# Substitutions in a minibinder designed against Sle1

The target is the peptidase C51 domain of the N-acetylmuramoyl-L-alanine amidase Sle1 from Staphylococcus aureus.

Target sequence: ASATTTNRGYNTPVFSHQNLYTWGQCTYHVFNRRAEIGKGISTYWWNANNWDNAAAADGYTIDNRPTVGSIAQTDVGYYGHVMFVERVNNDGSILVSEMNYSAAPGILTYRTVPAYQVNNYRYIH

Starting binder sequence: DKKNVTVVPYSKNFDKNGEILQRVAVIIDDYVYSYELRKDGKLKVKVQDLKTNKIKLLKILDFKSKDDALKIIKKEAKKLGVEDKDLKKIKLKN

Predicted structure:
Amino acid sequence: ASATTTNRGYNTPVFSHQNLYTWGQCTYHVFNRRAEIGKGISTYWWNANNWDNAAAADGYTIDNRPTVGSIAQTDVGYYGHVMFVERVNNDGSILVSEMNYSAAPGILTYRTVPAYQVNNYRYIH
Amino acid sequence: DKKNVTVVPYSKNFDKNGEILQRVAVIIDDYVYSYELRKDGKLKVKVQDLKTNKIKLLKILDFKSKDDALKIIKKEAKKLGVEDKDLKKIKLKN
């Protein structure tokens, strides 16, 4: 896999791995979406609650500010959860896409995270 | 009027049974329009209202090929007021 640093202040390594995350899980979805936008991530970050630590070890910038294409990550829940940020709205809310949150594994759903909850997540750029 | 349009292109393999070959989403303001290309030759068009989270099946169309499906999706999006700059973002994988 190759790694790339951007000039906008985000370190965004890029990997070209095959998706080995368990089909239908939140991690599986986010891996695919990152690859689709040219920002492929490692397939070896394990459970979602490990993604912030694993991404940091791979050199990714992580903060509390959402950007389109970033990964919203939380340790809440048994394995944690990750979502893909599809849109950042003018009122500070975000639109995310995810699997295995409100619906069964493999079922892709969208939801709006209201502005007051956006800082509950870490964002992997 | 300018709409806040976001295109989510093809994701590889949503479905462990292979029934959905590809899915494209066009997000227009508070609505998510999903276009599911299915193995049986059906294109299912669904909409999710982001304020209520209700999902509704709008229609089921037939498609003959990936190119045909792409034309149908762009035609449907154009009916919703999506402009050419965003229609260009609608893509399917081989």
């Amino acid at each position: 896999a190759s790694a790339t640093t951007t000039n906008r202040g985000y370190n965004t390594p890029v990997f070209s791995h095959q998706n080995l995350y368990t089909w239908g899980q939140c991690t599986y979805h986010v891996f695919n979406r990152r690859a689709e936008i040219g920002k492929g991530i490692s397939t070896y970050w394990w459970n979602a609650n490990n993604w912030d630590n694993a991404a940091a070890a791979d050199g990714y910038t992580i903060d509390n500010r959402p950007t389109v294409g970033s990964i919203a990550q939380t340790d809440v829940g048994y394995y944690g959860h990750v979502m893909f940020v599809e849109r950042v709205n003018n009122d500070g809310s975000i639109l995310v896409s995810e699997m295995n949150y409100s619906a069964a594994p493999g079922i892709l759903t969208y939801r709006t995270v209201p502005a007051y909850q956006v800082n509950n997540y870490r964002y992997i750029h | 009027d300018k709409k806040n349009v976001t295109v989510v292109p093809y994701s590889k393999n949503f479905d462990k049974n292979g029934e959905i070959l590809q899915r494209v989403a066009v997000i227009i303001d508070d609505y998510v329009y999903s276009y599911e290309l299915r193995k049986d030759g059906k294109l299912k068009v669904k909409v999710q209202d982001l304020k209520t989270n209700k999902i509704k099946l709008l229609k089921i169309l037939d498609f003959k090929s990936k190119d045909d499906a792409l034309k149908i999706i762009k035609k449907e999006a154009k009916k919703l007021g999506v402009e050419d700059k965003d229609l260009k973002k609608i893509k399917l994988k081989n």

All structures and outcomes described here are model predictions, and none is an experimental measurement.

## Variant 1

The binder substitutions are Y to F at position 10, a loop site grazing target E36, and S to E at position 34, a strand 3 site without stable contact. The predicted interaction keeps the strength of the parent sequence, which is retained. F10 rests against target H29, M99 and L108, and E34 grazes target L108, without evident benefit.

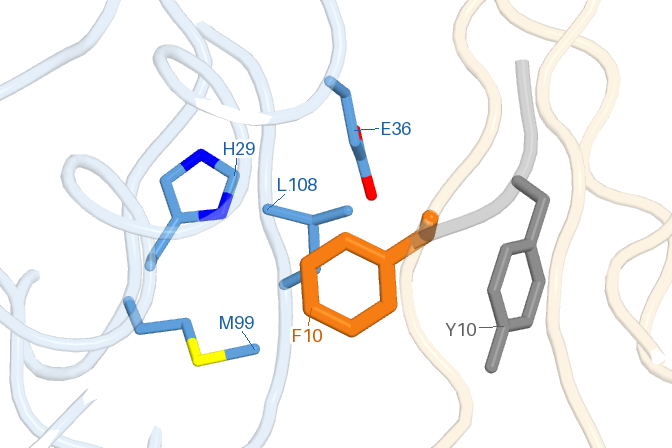
Y to F at position 10 (old side chain gray, new orange), with target H29, E36, M99 and L108 (blue). Throughout, dashed lines are the polar contacts of just the one model drawn; only those that persist from model to model count as bonds in the text.

## Variant 2

N to G at position 4 alters a loop residue brushing target R87, while R to V at position 23 alters a strand 2 residue lying against target L108. Predicted affinity shows no real departure from the parent sequence, which stays. V23 loses its contact, while binder D1 and K2 gain backbone hydrogen bonds to target N90 and R87, possibly compensating.

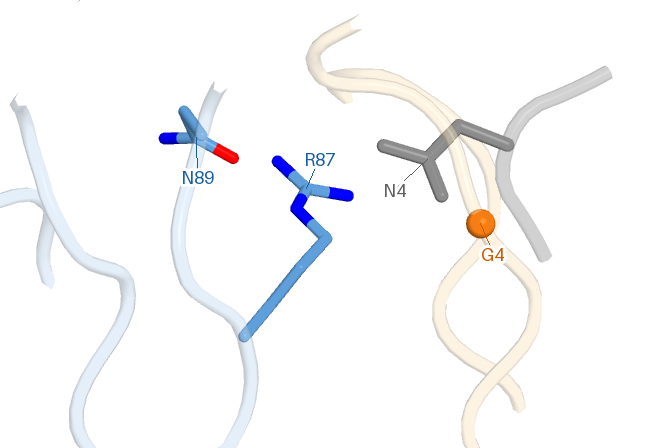
N to G at position 4, with target R87 and N89.

## Variant 3

This variant combines Y to F at position 10, I to G at position 28 (loop) and I to R at position 55 (strand 5). Only Y10 previously reached the target, grazing its E36. The variant is predicted to perform better than the parent sequence and replaces it. G28 forms a backbone hydrogen bond to target R87, R55 meets target T109, and F10 grazes target R33 and E36. Glycine may let the loop adopt a shape suited to that bond, although its contribution is not isolated.

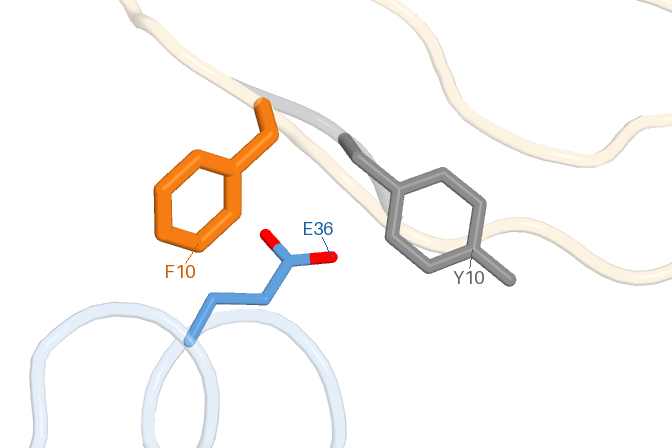
Y to F at position 10, with target E36.

## Variant 4

Two loop residues change: S to G at position 11, which hydrogen-bonds to target E36, and F to M at position 14, which grazes target W23. The pair is unfavorable for predicted binding and is dropped. G11 bonds to target E36 through the backbone, and M14 brushes target G106. These small differences leave the decline unexplained.

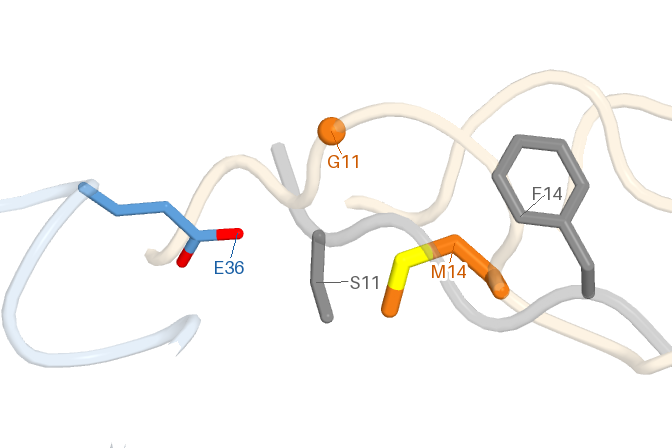
S to G at position 11 and F to M at position 14, with target E36 and the old binder overlaid on the new pose.

## Variant 5

R to M at position 23 accompanies G to D at position 28, at sites contacting target L108 and R87, respectively. The modelled interaction loses strength against the parent sequence, which stays. Both contacts persist, but the binder shifts, separating its K16 from target W23 and its R55 from target T109. Aspartate could complement arginine's charge, yet may suit this loop less well than glycine.

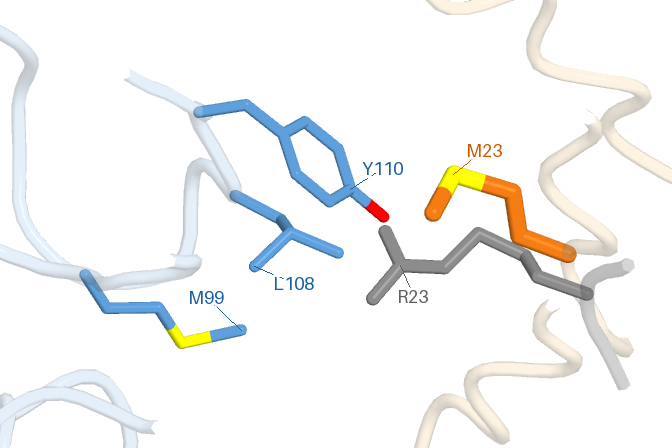
R to M at position 23, with target M99, L108 and Y110.

## Variant 6

The substitutions are S to G at position 11, R to K at position 23 and G to I at position 28, whose partners are target E36, L108 and R87. Predicted affinity declines from the parent sequence, which is kept. G11 holds target E36 through the backbone, but K23, I28 and R55 lose their contacts, plausibly accounting for the decline.

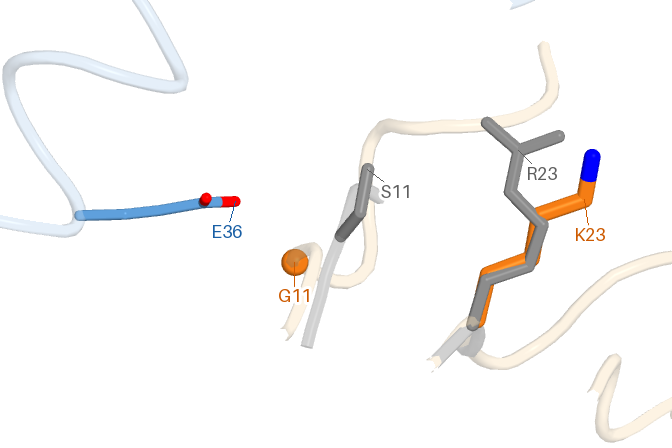
S to G at position 11 and R to K at position 23, with target E36 and the old binder overlaid on the new pose.

## Variant 7

K to S at position 12 changes a loop residue backbone-bonded to target E36, and F to M at position 14 changes one grazing target W23. The variant is predicted to perform on par with the parent sequence and is not adopted. S12 hydrogen-bonds to target N32, while M14 meets target M99 and backbone-bonds to target W23. The loop appears to exchange partners without net gain.

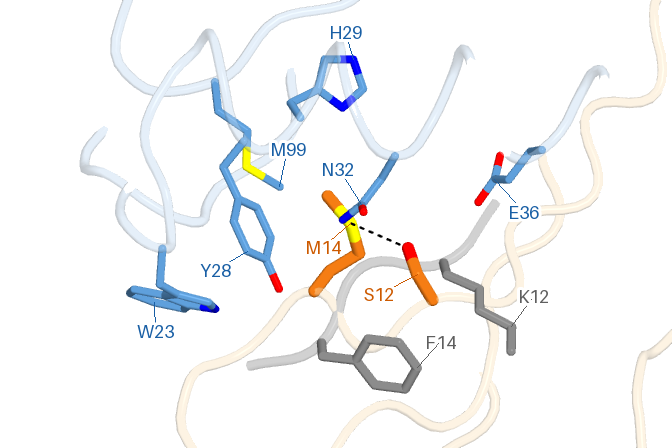
F to M at position 14 and K to S at position 12, with target W23, N32, E36 and M99.

## Variant 8

F to S at position 10 accompanies Q to I at position 48 (strand 4). F10 grazes target R33 and E36, while Q48 lies against target Y110 and hydrogen-bonds to its backbone. The pair is unfavorable for computed binding and is discarded. S10 and I48 only skim target E36 and Y110, respectively. Isoleucine cannot reproduce the glutamine side chain's hydrogen bond, a likely cost.

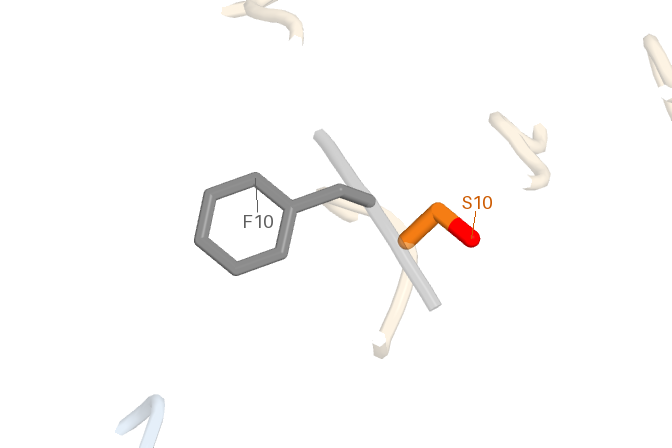
F to S at position 10, with the old binder overlaid on the new pose and no target residue close enough to draw.

## Variant 9

V to Y at position 8 (strand 1) is paired with I to W at position 27 (strand 2). V8 brushes target R33 and E86, and I27 rests on target L95. The predicted interaction loses strength against the parent sequence, which stays. The binder cannot be placed reliably, so crowding by the larger rings is only a conjecture.

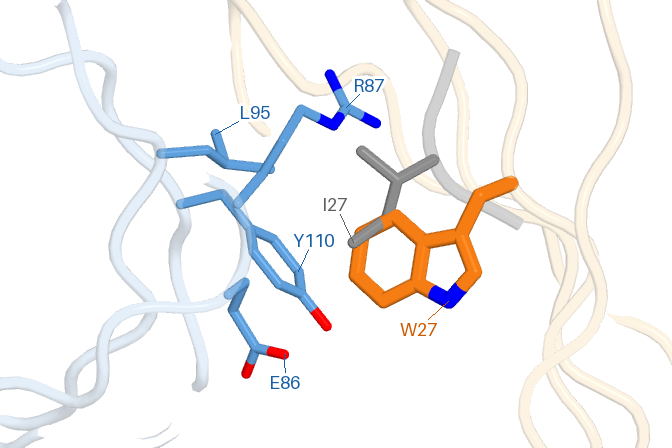
I to W at position 27, with target E86, R87, L95 and Y110.

## Variant 10

V to Y at position 8, near target R33 and E86, now accompanies V to L at position 32, a strand 3 site against target Y110. Computed affinity declines from the parent sequence, which is retained. L32 keeps that contact, and Y8 reaches target L108 and Y110. The binder shifts and loses packing at its K16, Q48 and L50, suggesting that added bulk displaces it.

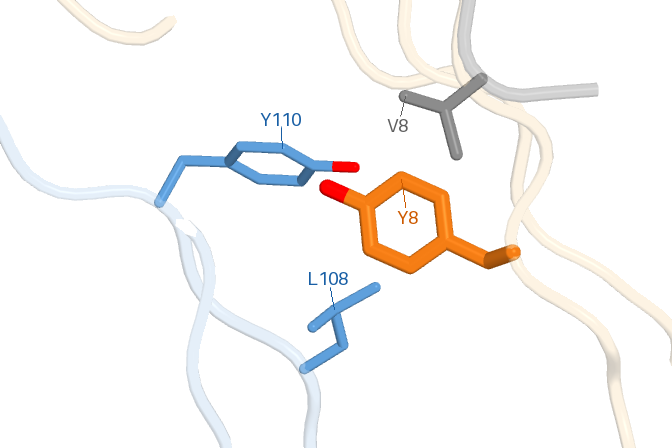
V to Y at position 8, with target L108 and Y110 and the old binder overlaid on the new pose.

## Variant 11

F to M at position 14, which grazes target W23, is combined with R to T at position 38, a strand 3 site without stable contact. The variant is predicted to outperform the parent sequence and takes its place. M14 only brushes target G106 and T38 finds no partner, so the contacts do not explain the gain.

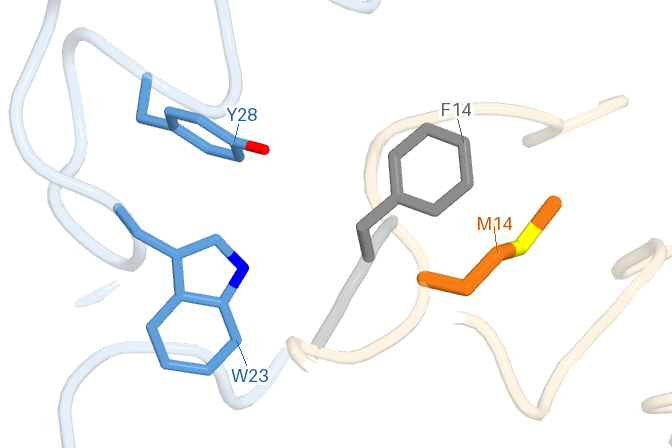
F to M at position 14, with target W23 and Y28.

## Variant 12

S to E at position 34 and D to Y at position 86 (binder helix 2) replace residues lacking persistent target contacts. The pair is unfavorable for predicted binding and is dropped. E34 lies against and hydrogen-bonds to target Y110, while binder Y86 has no partner. The new contacts offer no reason for the loss.

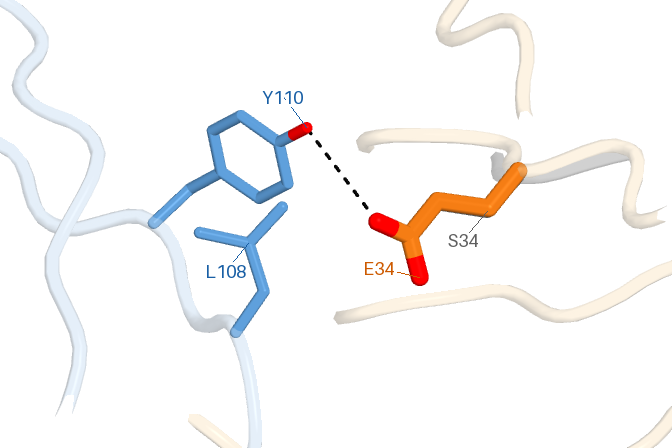
S to E at position 34, with target L108 and Y110.

## Variant 13

The substitutions are S to G at position 11, L to I at position 61 (strand 5) and K to E at position 79 (helix 1). Only S11 has a stable contact, a backbone hydrogen bond to target E36. The modelled interaction probably loses strength against the parent sequence, which stays. G11 preserves the bond, but binder I27 releases target R87 and Y110, and binder L50 also leaves target Y110, perhaps weakening the interface.

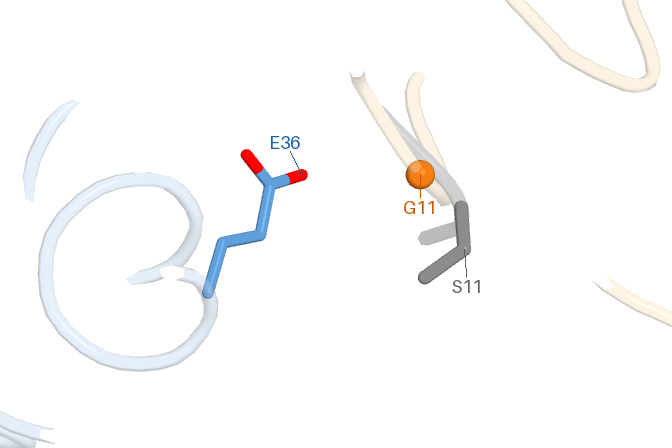
S to G at position 11, with target E36.

## Variant 14

S to G at position 11, backbone-bonded to target E36, joins S to E at position 34, which has no stable partner. Predicted affinity improves, and this variant becomes the parent sequence. G11 keeps the bond, E34 hydrogen-bonds to target Y110, and binder F10, A25 and E34 gather against that tyrosine. Fuller enclosure of its ring may help. Both substitutions also occur in weaker variants, so the benefit appears to depend on context.

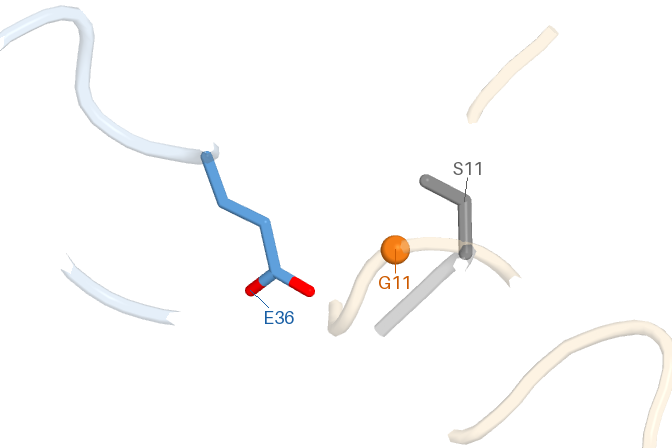
S to G at position 11, with target E36.

## Variant 15

Three loop sites change: F to H at position 10, K to D at position 16 and G to Q at position 28. F10 contacts target R33, L108 and Y110, K16 lies on target W23, and G28 backbone-bonds to target R87. The variant is predicted to perform far worse than the parent sequence and is discarded. In a shifted pose, H10 skims target G106, D16 disengages and Q28 only grazes target R87. Losing these anchors together probably explains the large decline.

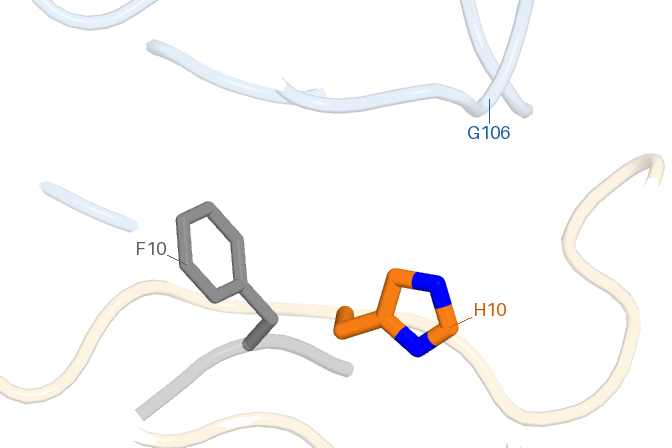
F to H at position 10, with target G106 and the old binder overlaid on the new pose.

## Variant 16

R to L at position 23 and G to I at position 28 replace residues contacting target L108 and R87. The pair is strongly unfavorable for predicted binding and is dropped. L23 grazes target Y110, I28 has no partner, and a shift removes binder F10 from target R33, L108 and Y110. Branched isoleucine may restrict the loop, though position 23 could also contribute.

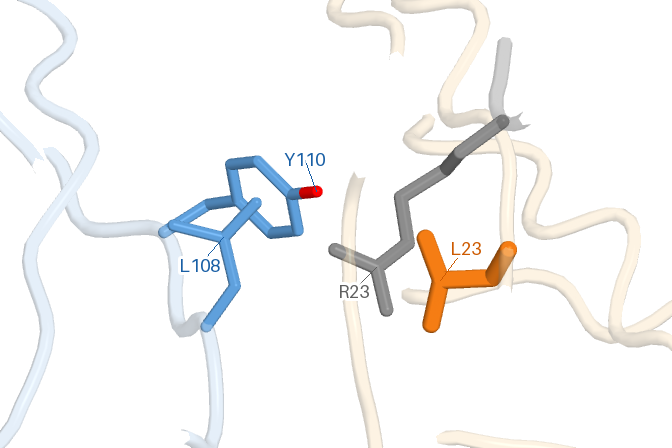
R to L at position 23, with target L108 and Y110.

## Variant 17

F to S at position 10 removes a ring contacting target R33, L108 and Y110, and E to T at position 34 removes a carboxylate bonded to target Y110. The predicted interaction keeps the strength of the parent sequence, which is retained. S10 disengages and T34 only brushes target Y110. The binder repositions, its V7 engaging target R33 and E36 and its V8 meeting target L108, which may offset the losses.

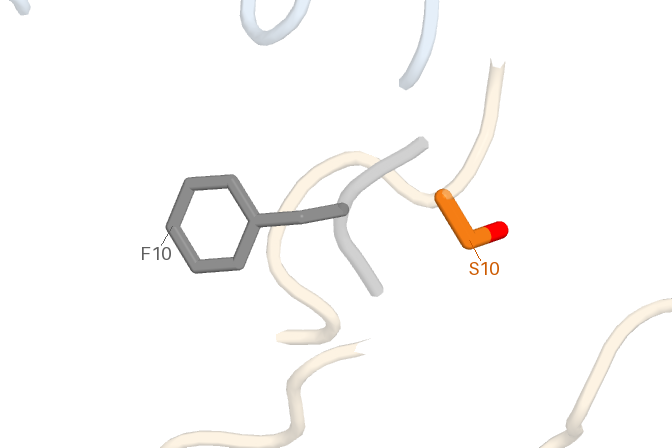
F to S at position 10, with the old binder overlaid on the new pose and no target residue close enough to draw.

## Variant 18

E to S at position 34 and N to E at position 53 (strand 5) replace residues hydrogen-bonded to target Y110 and S102. Predicted affinity declines from the parent sequence, which stays. S34 has no partner, E53 grazes target R111, and binder F10 and A25 leave target Y110. Either lost bond, or the looser packing, could be responsible.

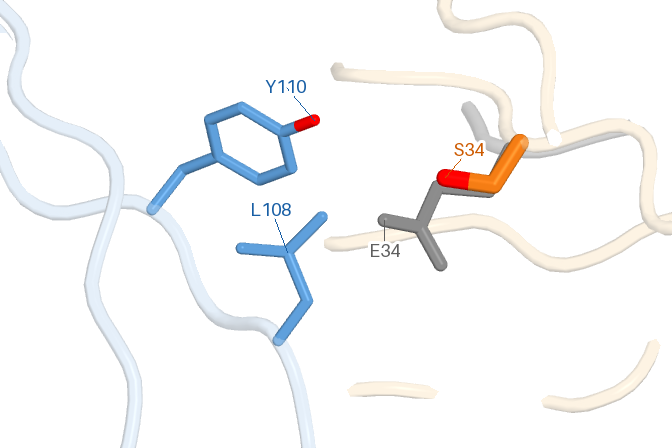
E to S at position 34, with target L108 and Y110.

## Variant 19

F to V at position 10, which contacts target R33, L108 and Y110, accompanies K to I at position 16, which lies on target W23. The variant is predicted to perform far worse than the parent sequence and is discarded. V10 keeps only target L108, while I16 still meets target W23. Binder A25 leaves target Y110 and binder I27 loses its bond to target R87, suggesting that the disruption spreads beyond the substituted loop.

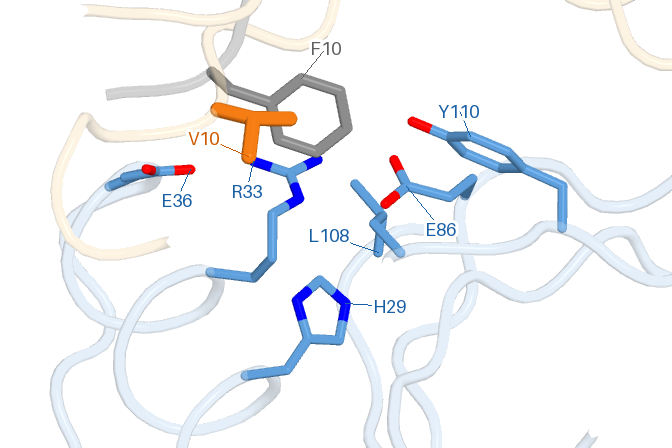
F to V at position 10, with target residues including R33, L108 and Y110.

## Final design and target preferences

The best design overall is variant 14, which accumulates the substitutions of variants 3, 11 and 14. It is predicted to bind far better than the starting sequence, with moderate confidence in the modelled interface.

Final binder sequence: DKKNVTVVPFGKNMDKNGEILQRVAVIGDDYVYEYELTKDGKLKVKVQDLKTNKRKLLKILDFKSKDDALKIIKKEAKKLGVEDKDLKKIKLKN

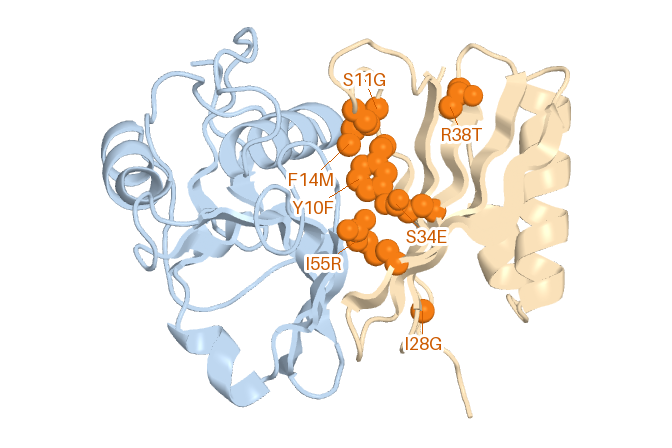
The final complex, with the target pale blue, the binder pale orange and side chains differing from the start as orange spheres.

The predictions favor a binder sheet that covers target Y110 and L95 with aliphatic side chains, here A25, I27, V32 and L50. Polar binder residues complete this patch: Q48 bonds to the backbone of target Y110, and E34 also bonds to that tyrosine, although it accompanies a gain only alongside G11. Binder N53 and R55 extend the interface to target S102 and T109.

In the binder loops, the predictions favor glycine at position 28 beside target R87, a backbone bond from position 11 to target E36, and lysine's long chain at position 16 against target W23. Phenylalanine at position 10 bridges target R33, L108 and Y110, though serine is tolerated in one rearranged pose.

The predictions disfavor bulkier residues at binder positions 8, 27 and 32, and replacement of binder G28, K16, Q48 or N53. Because every variant carries several substitutions, these preferences are inferences from combinations.